# Mutating a minibinder against dihydrofolate reductase

Our target was dihydrofolate reductase from Symbiodiniaceae, an enzyme that reduces dihydrofolate to tetrahydrofolate. The site was a surface of helices and neighboring loops, where hydrophobic side chains lay among polar and charged ones.

Here is the target sequence: MSRNHVIGKRGRLPWSIPEDFAYFLEAVRGDVCITGRKCYAELGSAIPGSGLHIVLSTQGITYPDAVVRPSLDAALQAARTHSSCDIANVWICGGTSVYRESFPIAEEFWATLVHADVDGDVYFPHNWQQHFPVEVSRRRSSDENYRYDFVIYRRR

And here is the 66-residue minibinder we started from: SRRAARDALMEQLREAVRRQGIDGDEFVASISELDKDEILFMHRMGVSVADLAKPLGREFERRRAQ

In silico complex, binder last:
Amino acid sequence: MSRNHVIGKRGRLPWSIPEDFAYFLEAVRGDVCITGRKCYAELGSAIPGSGLHIVLSTQGITYPDAVVRPSLDAALQAARTHSSCDIANVWICGGTSVYRESFPIAEEFWATLVHADVDGDVYFPHNWQQHFPVEVSRRRSSDENYRYDFVIYRRR
Amino acid sequence: SRRAARDALMEQLREAVRRQGIDGDEFVASISELDKDEILFMHRMGVSVADLAKPLGREFERRRAQ
């Protein structure tokens, strides 16, 4: 009864969208979050408000605020044993290689689609549409600098 | 340290909202410890002090007007 979610954004980078970060933090609050080692290093800490942060690494390093597992399968197993409730949400929060590895097993993709002026942006693995072809919700928003959509896609 | 970085960011936000006409001390006092951690996270992900201060200041003013 774990639900595996991918969360990330498409669109032009670099940009900063405070509402998108707030959306992300609210979505994952209390849940299990999985990142790669490089992603953890860029964050500088476990994701605030997460119930458990798992870092994927084969190195023997430890972190004061996160659990290390050597593979996605091991991380998912740790996520299942962590939850004491009937349904546990597991969020795959990047980077690129972790996203790509998770696509065969994730149930939903929570995307933030930032509107670009010229060319579409491809900072997320290109094959996500093969895995998540069903759009189940969309909410449009904007700030002073950008327009964007919060979209949830599901696998067939 | 993370605590020191968080305290420095709160100081920068206090000054930024003062430029918006907001009581900076009251503003910072209204922010929970979890919210401070989340704000630091956003800043580390590249959100500038100015881009944090605008929506946070508007929300503070909205709550005060109620």

Every structure was computed rather than measured, as was every verdict on whether binding rose, fell or held. Each mutant was made from, and compared with, the best design so far, which I'll call the reference.

At the start, the binder's third helix made most of the interface. Its F41, M42 and M45 covered a hydrophobic patch around target F21, L25 and L43, and its E38 formed a salt bridge with target R29.

## E38L+V47Q+K54R

With E38L+V47Q+K54R, the binder was predicted to bind the target less tightly. In the reference, E38 had rested on target L25 while pairing with R29, the loop residue V47 had covered target P18 and F21, and K54 on helix 4 had grazed target E144. The mutant could not be placed reliably, so its contacts were unknown. Leucine cannot form a salt bridge, which suggested one possible cost.

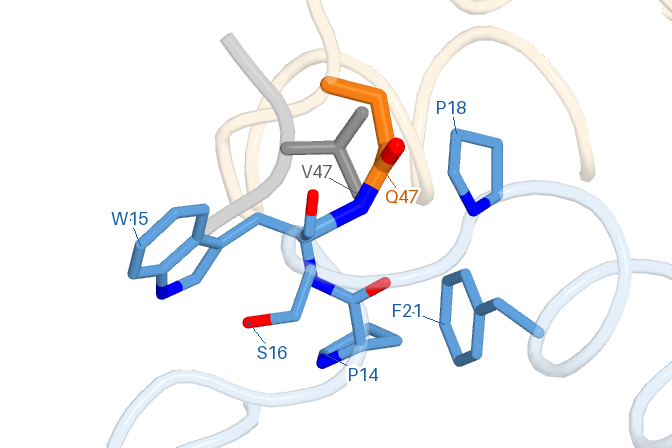
Here is V47Q near target W15, S16, P18 and F21, with the old side chain gray, the new one orange and target residues blue. The close-ups each come from a single predicted structure, whose polar contacts are dashed; the text goes by what most predictions agree on, which may be fewer bonds.

## F41I+R44A

For the F41I+R44A mutant, the modelled interface bound worse. Both positions lay on helix 3, where F41 had nestled against target F24, L25, L43 and P48, while R44 only brushed target L43 and G44. No dependable complex emerged. The smaller isoleucine may have failed to span the patch that the ring had covered.

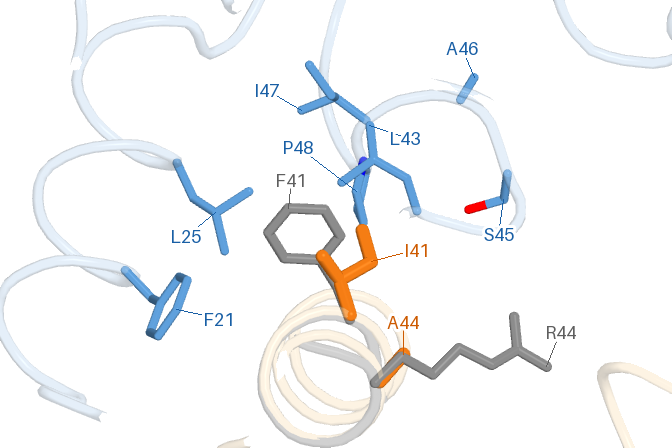
F41I+R44A is laid onto the reference pose, near target F21, L25, L43 and P48.

## D37Y+F41V

Here's what D37Y+F41V did to this binder: it lowered predicted affinity. D37, a helical turn from F41, had scarcely reached target P48. The mutant's position was uncertain, but I would infer that valine left hydrophobic space unfilled, and that a ring added at the rim did not compensate.

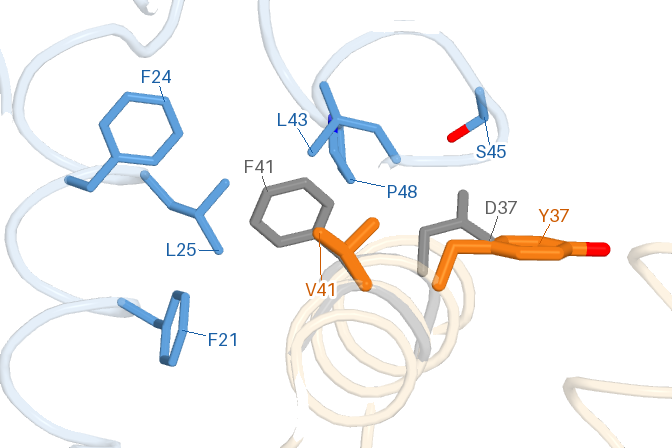
D37Y+F41V is overlaid on the reference pose, beside target F21, F24, L25, L43 and P48.

## L34K+F41R

The model suggested that L34K+F41R left affinity lower than before. L34 on helix 3 had made only glancing contact with target R29 and G49. There was no trustworthy pose to inspect, though burying arginine in place of F41 would be costly, and lysine might have been repelled by target R29.

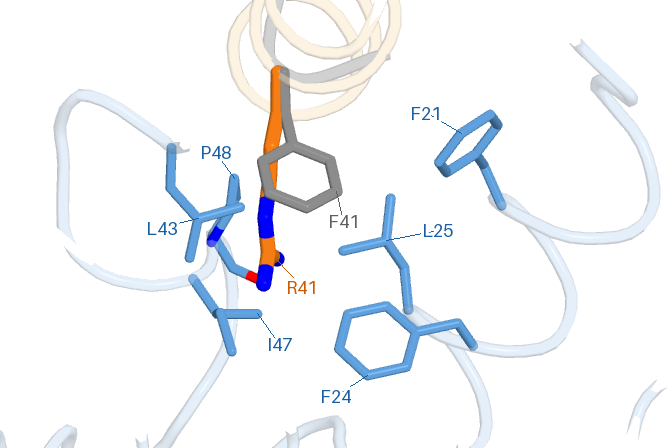
F41R is set on the reference pose among target F21, F24, L25, L43 and P48.

## V47Q+R64K

The V47Q+R64K mutant showed reduced binding in the prediction. R64 on helix 4 had made no lasting contact with the target, whereas V47 had lain against target P18 and F21. The mutant found no clear placement. Glutamine may have been a poor trade for valine in this background, though an indirect effect of R64K remained possible. The starting design was still the reference.

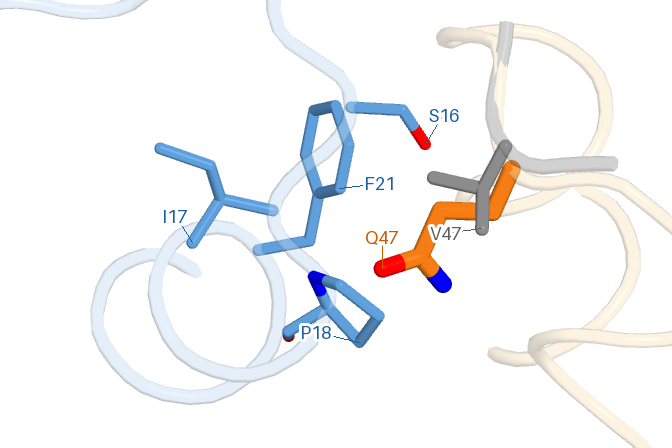
V47Q appears with target S16, I17, P18 and F21.

## V47Q+K54R+P55Y

Our calculations indicated that V47Q+K54R+P55Y strongly favored complex formation. Q47 kept valine's contacts with target P18 and F21, added S16, and hydrogen-bonded to the backbone of target I17. On helix 4, R54 formed a salt bridge with target E144, which lysine had hardly reached. Y55 lay across target P18, E19 and A22, where proline had made no consistent contact.

Elsewhere, binder M42 gained target P18 and L25, and the backbone of binder S48 hydrogen-bonded to target S16, although F41 lost target F24.

Notice that V47Q had already appeared in two losing mutants, once with K54R. Perhaps tyrosine helped seat helix 4 so that the polar groups could meet their partners, or perhaps keeping E38 mattered. No mutation could claim the gain alone, and all three went forward in the new reference.

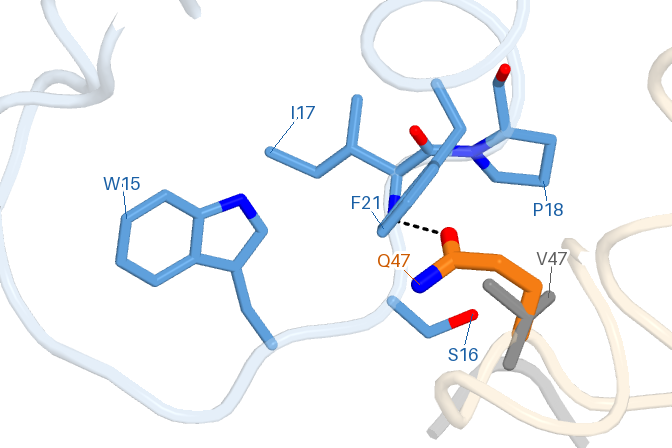
V47Q is shown beside target W15, S16, I17, P18 and F21.

## F41L+M45F

With F41L+M45F, the modelled binder appeared to bind far less tightly. L41 still touched target F21, L43 and P48 but no longer reached L25, while F45 met target F21 and L43 just as methionine had.

Binder L34 and D37 gained contacts around target P48, but hydrogen bonds were lost from binder S48 to target S16 and from binder D51 to target N145. Moving the aromatic bulk one turn along the helix may have tilted the binder away from those partners.

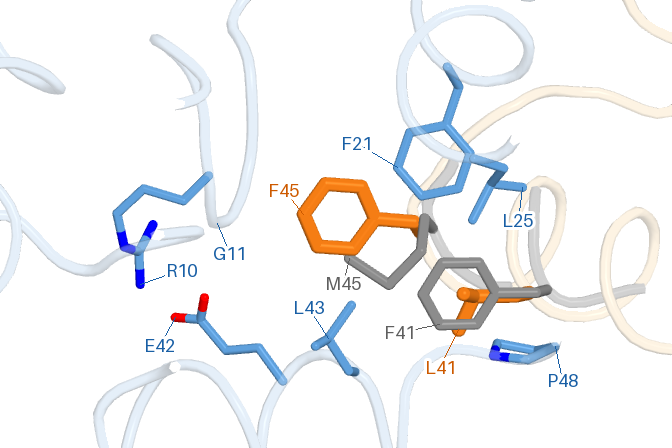
F41L+M45F is shown with target F21, L25, E42, L43 and P48.

## R54D

For the R54D mutant, the interface was predicted to bind worse. Arginine had paired with target E144, and aspartate put a negative charge beside that glutamate instead. Binder R58 also lost its own salt bridge to E144. Because this was a single mutation, the inference was fairly direct: this part of the target preferred a positive partner.

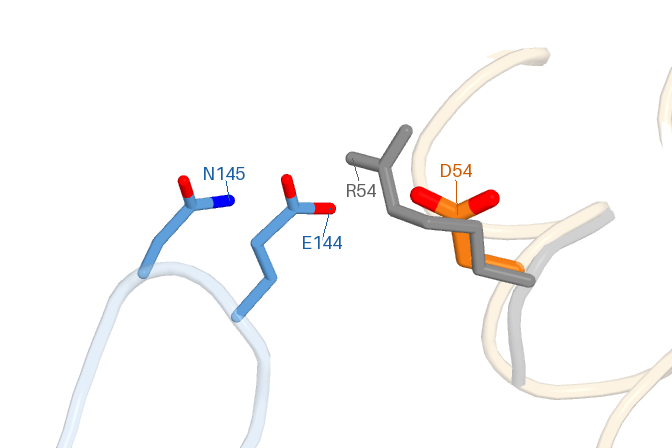
R54D appears next to target E144 and N145.

## D35H+G46E

Here's what D35H+G46E did: it sharply lowered computed affinity. D35 on helix 3 had only skimmed target R29, and the loop residue G46 had only skimmed target S16. Those faint contacts did not explain the loss, and the mutant had no reliable pose. Glycine allows backbone angles that other residues resist, so the loop may have needed it.

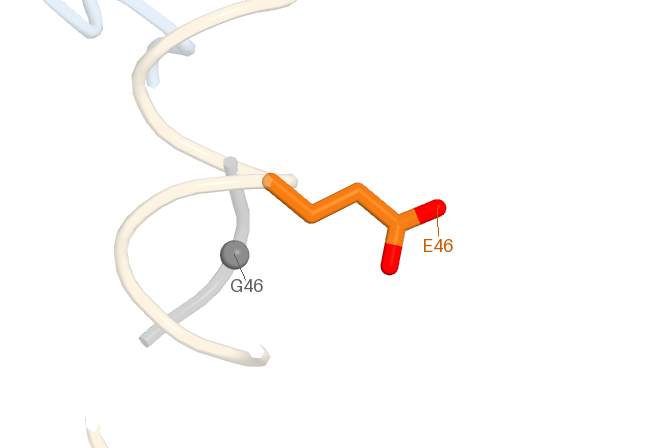
G46E is laid onto the reference pose, with no target residue close enough to draw.

## D35P+Y55I

The model suggested that D35P+Y55I left affinity much lower than before. It gave no convincing complex, and either mutation could have been responsible. Isoleucine lacks the broad ring with which Y55 had covered target P18, E19 and A22, and proline at binder position 35 could have distorted helix 3.

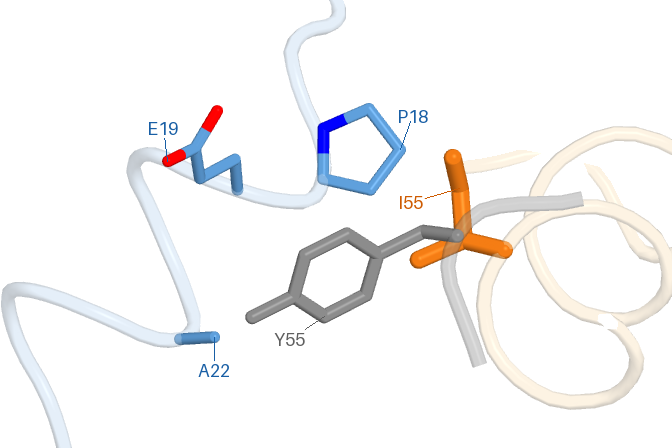
Y55I is shown with target P18, E19 and A22.

## L34F+E38S+Y55S

The L34F+E38S+Y55S mutant showed greatly reduced predicted binding. L34 had been peripheral, but E38 had touched target L25 and P48 and paired with R29, and Y55 had covered the surface around target P18. The new contacts could not be established. Two small serines probably surrendered more than a phenylalanine at the edge could recover.

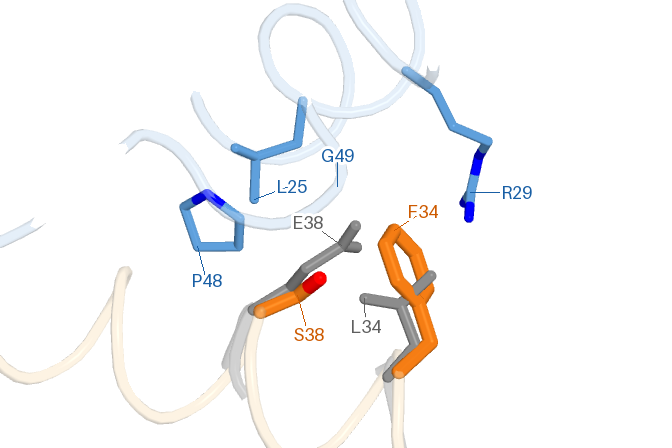
L34F+E38S appears near target L25, R29, P48 and G49.

## E38L+M45F+R54Y

Our calculations indicated that E38L+M45F+R54Y strongly disfavored complex formation. The mutations removed the charges that had paired with target R29 and E144, and put a rigid ring where methionine had met target F21 and L43. With the binder's placement unresolved, lost salt bridges and crowding were both plausible causes.

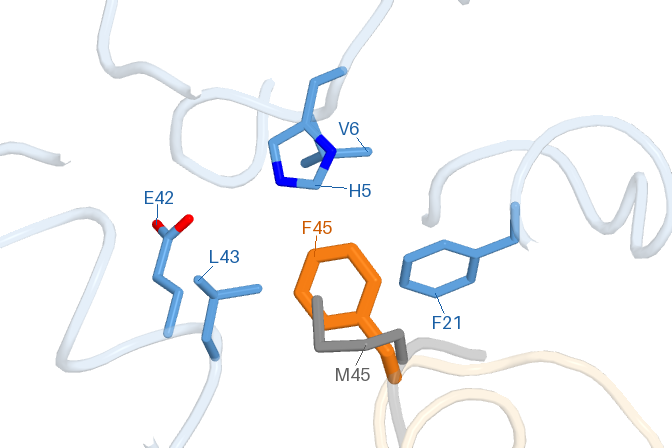
M45F is shown with target H5, V6, F21, E42 and L43.

## M45N

With M45N, the binder was predicted to bind the target more tightly. Asparagine kept methionine's contacts with target F21 and L43 and added a hydrogen bond to the L43 backbone. Binder L34 and D35 engaged target R29, and M42 picked up target A22, while D51 lost its hydrogen bond to target N145.

Even a hydrophobic residue has a polar backbone, and the short amide seemed to take advantage of that without giving up its packing. M45N joined the reference.

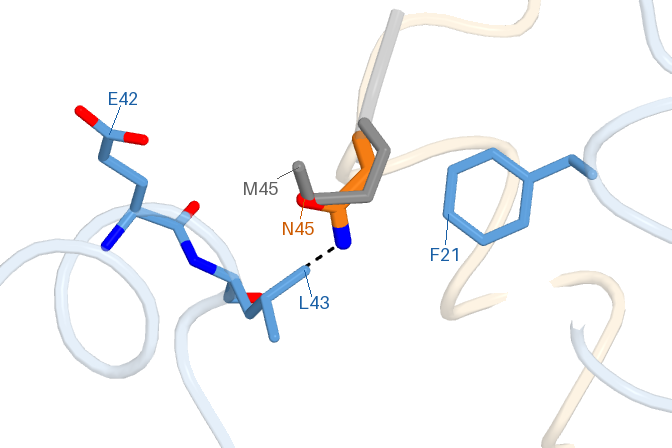
M45N appears beside target F21, E42 and L43.

## R44E+N45R+Y55R

For the R44E+N45R+Y55R mutant, the computed interface bound far worse. R44 had held no persistent contact in this reference, but N45 had bonded to the backbone of target L43, and Y55 had lain over target P18, E19 and A22. No credible arrangement was found. Long, charged arginines may have suited neither of those largely nonpolar surfaces.

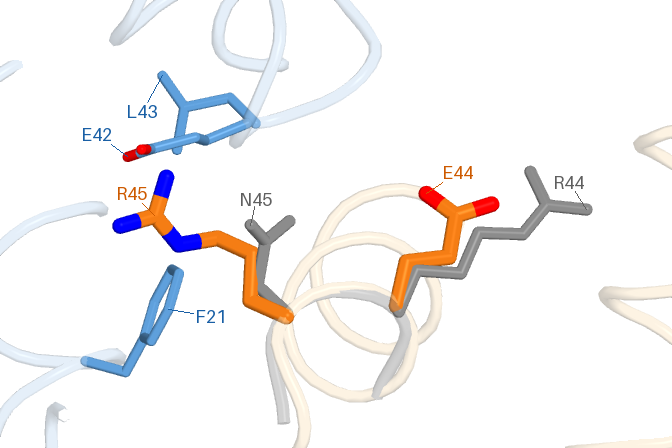
R44E+N45R is overlaid on the reference pose, near target F21, E42 and L43.

## F41K+N45D+D51S

Here's what F41K+N45D+D51S did to the binder: it greatly lowered expected affinity. F41 had contacted target F21, L25, L43, I47 and P48, and D51 on helix 4 had touched target P18 and hydrogen-bonded to S16.

The mutant's pose was undetermined, so we had only chemistry to go on. Lysine would bring charge into the hydrophobic patch, aspartate would lack the hydrogen-bond donor of N45's side chain, and serine might fall short of D51's partners.

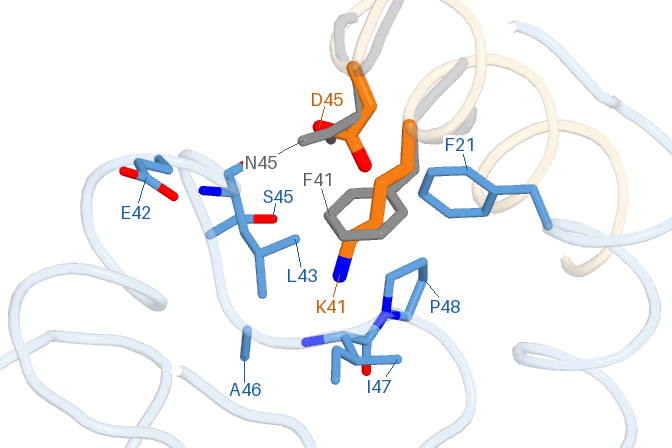
F41K+N45D is set on the reference pose among target F21, E42, L43, I47 and P48.

## E38D+N45G+L52P

The model suggested that E38D+N45G+L52P left affinity far below that of the reference, and it offered no secure placement. Aspartate kept E38's charge but had less reach toward target R29. Glycine removed the side chain that had bonded to target L43. Proline replaced a leucine resting on target P18 and may have disrupted helix 4. These possible costs could not be separated.

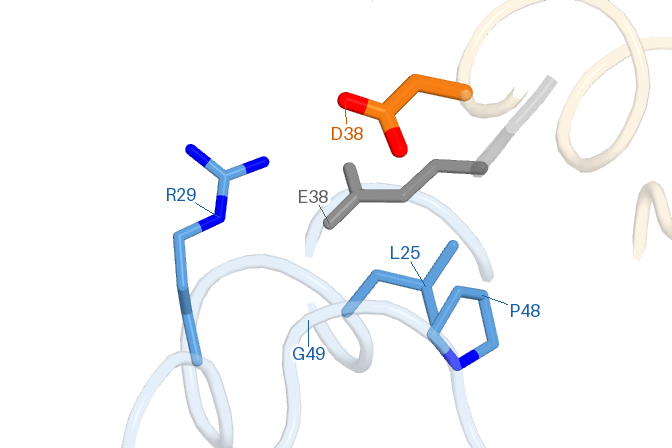
E38D is laid onto the reference pose, near target L25, R29, P48 and G49.

## R6Q+I31F

The R6Q+I31F mutant showed improved binding in the prediction. Binder position 6 lay on helix 1 and position 31 in a loop, and neither touched the target consistently before or after. The contacts did not explain the gain: binder L34 and D35 actually lost their hold on target R29, and M42 lost target A22. An effect on the binder's own fold was conceivable. Both mutations were kept.

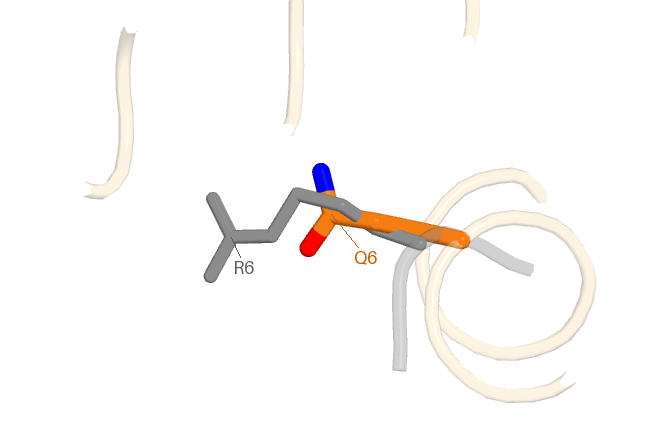
R6Q is shown with no target residue near enough to draw.

## R6Q+I31F+M45N+V47Q+K54R+P55Y

That last reference was the best design overall. It carried these six mutations, had a confidently modelled interface, and was predicted to bind far better than the start.

Here is its sequence: SRRAAQDALMEQLREAVRRQGIDGDEFVASFSELDKDEILFMHRNGQSVADLARYLGREFERRRAQ

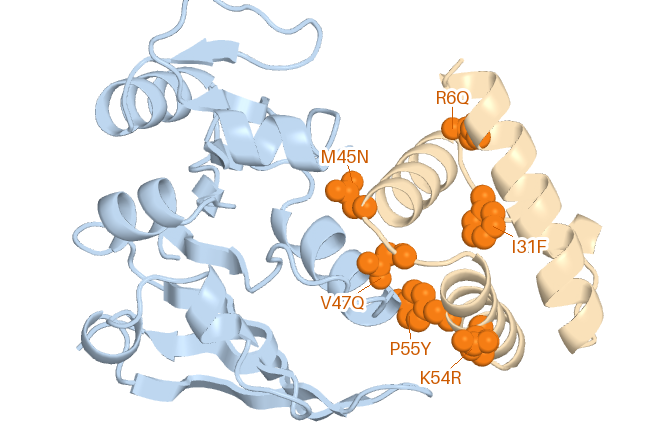
The whole final complex has the target in pale blue, the binder in pale orange and the side chains that differ from the start as orange spheres.

So what did this target want from a binder? On helix 3, the predictions favored an aromatic F41 and a hydrophobic M42 over the patch around target F21 and L25. They favored flanking these with a long acidic E38 for target R29 and a small amide, N45, for the backbone of target L43.

In the binder's loop, the preferred design used the amide of Q47 to reach the backbone of target W15 and I17, and the backbone of S48 to reach target S16. Glutamine came out ahead only in company with R54 and Y55. On helix 4, the predictions favored the ring of Y55 and the hydrophobic L52 on target P18, a hydrogen-bonding D51 for target S16 and N145, and the positive R54 and R58 opposite target E144.

They argued against an acid at binder position 54. They also disfavored every mutant that replaced E38, F41, G46 or Y55, put a ring or a charge at position 45, or introduced proline into helix 3 or 4, although those changes were only ever tested alongside others.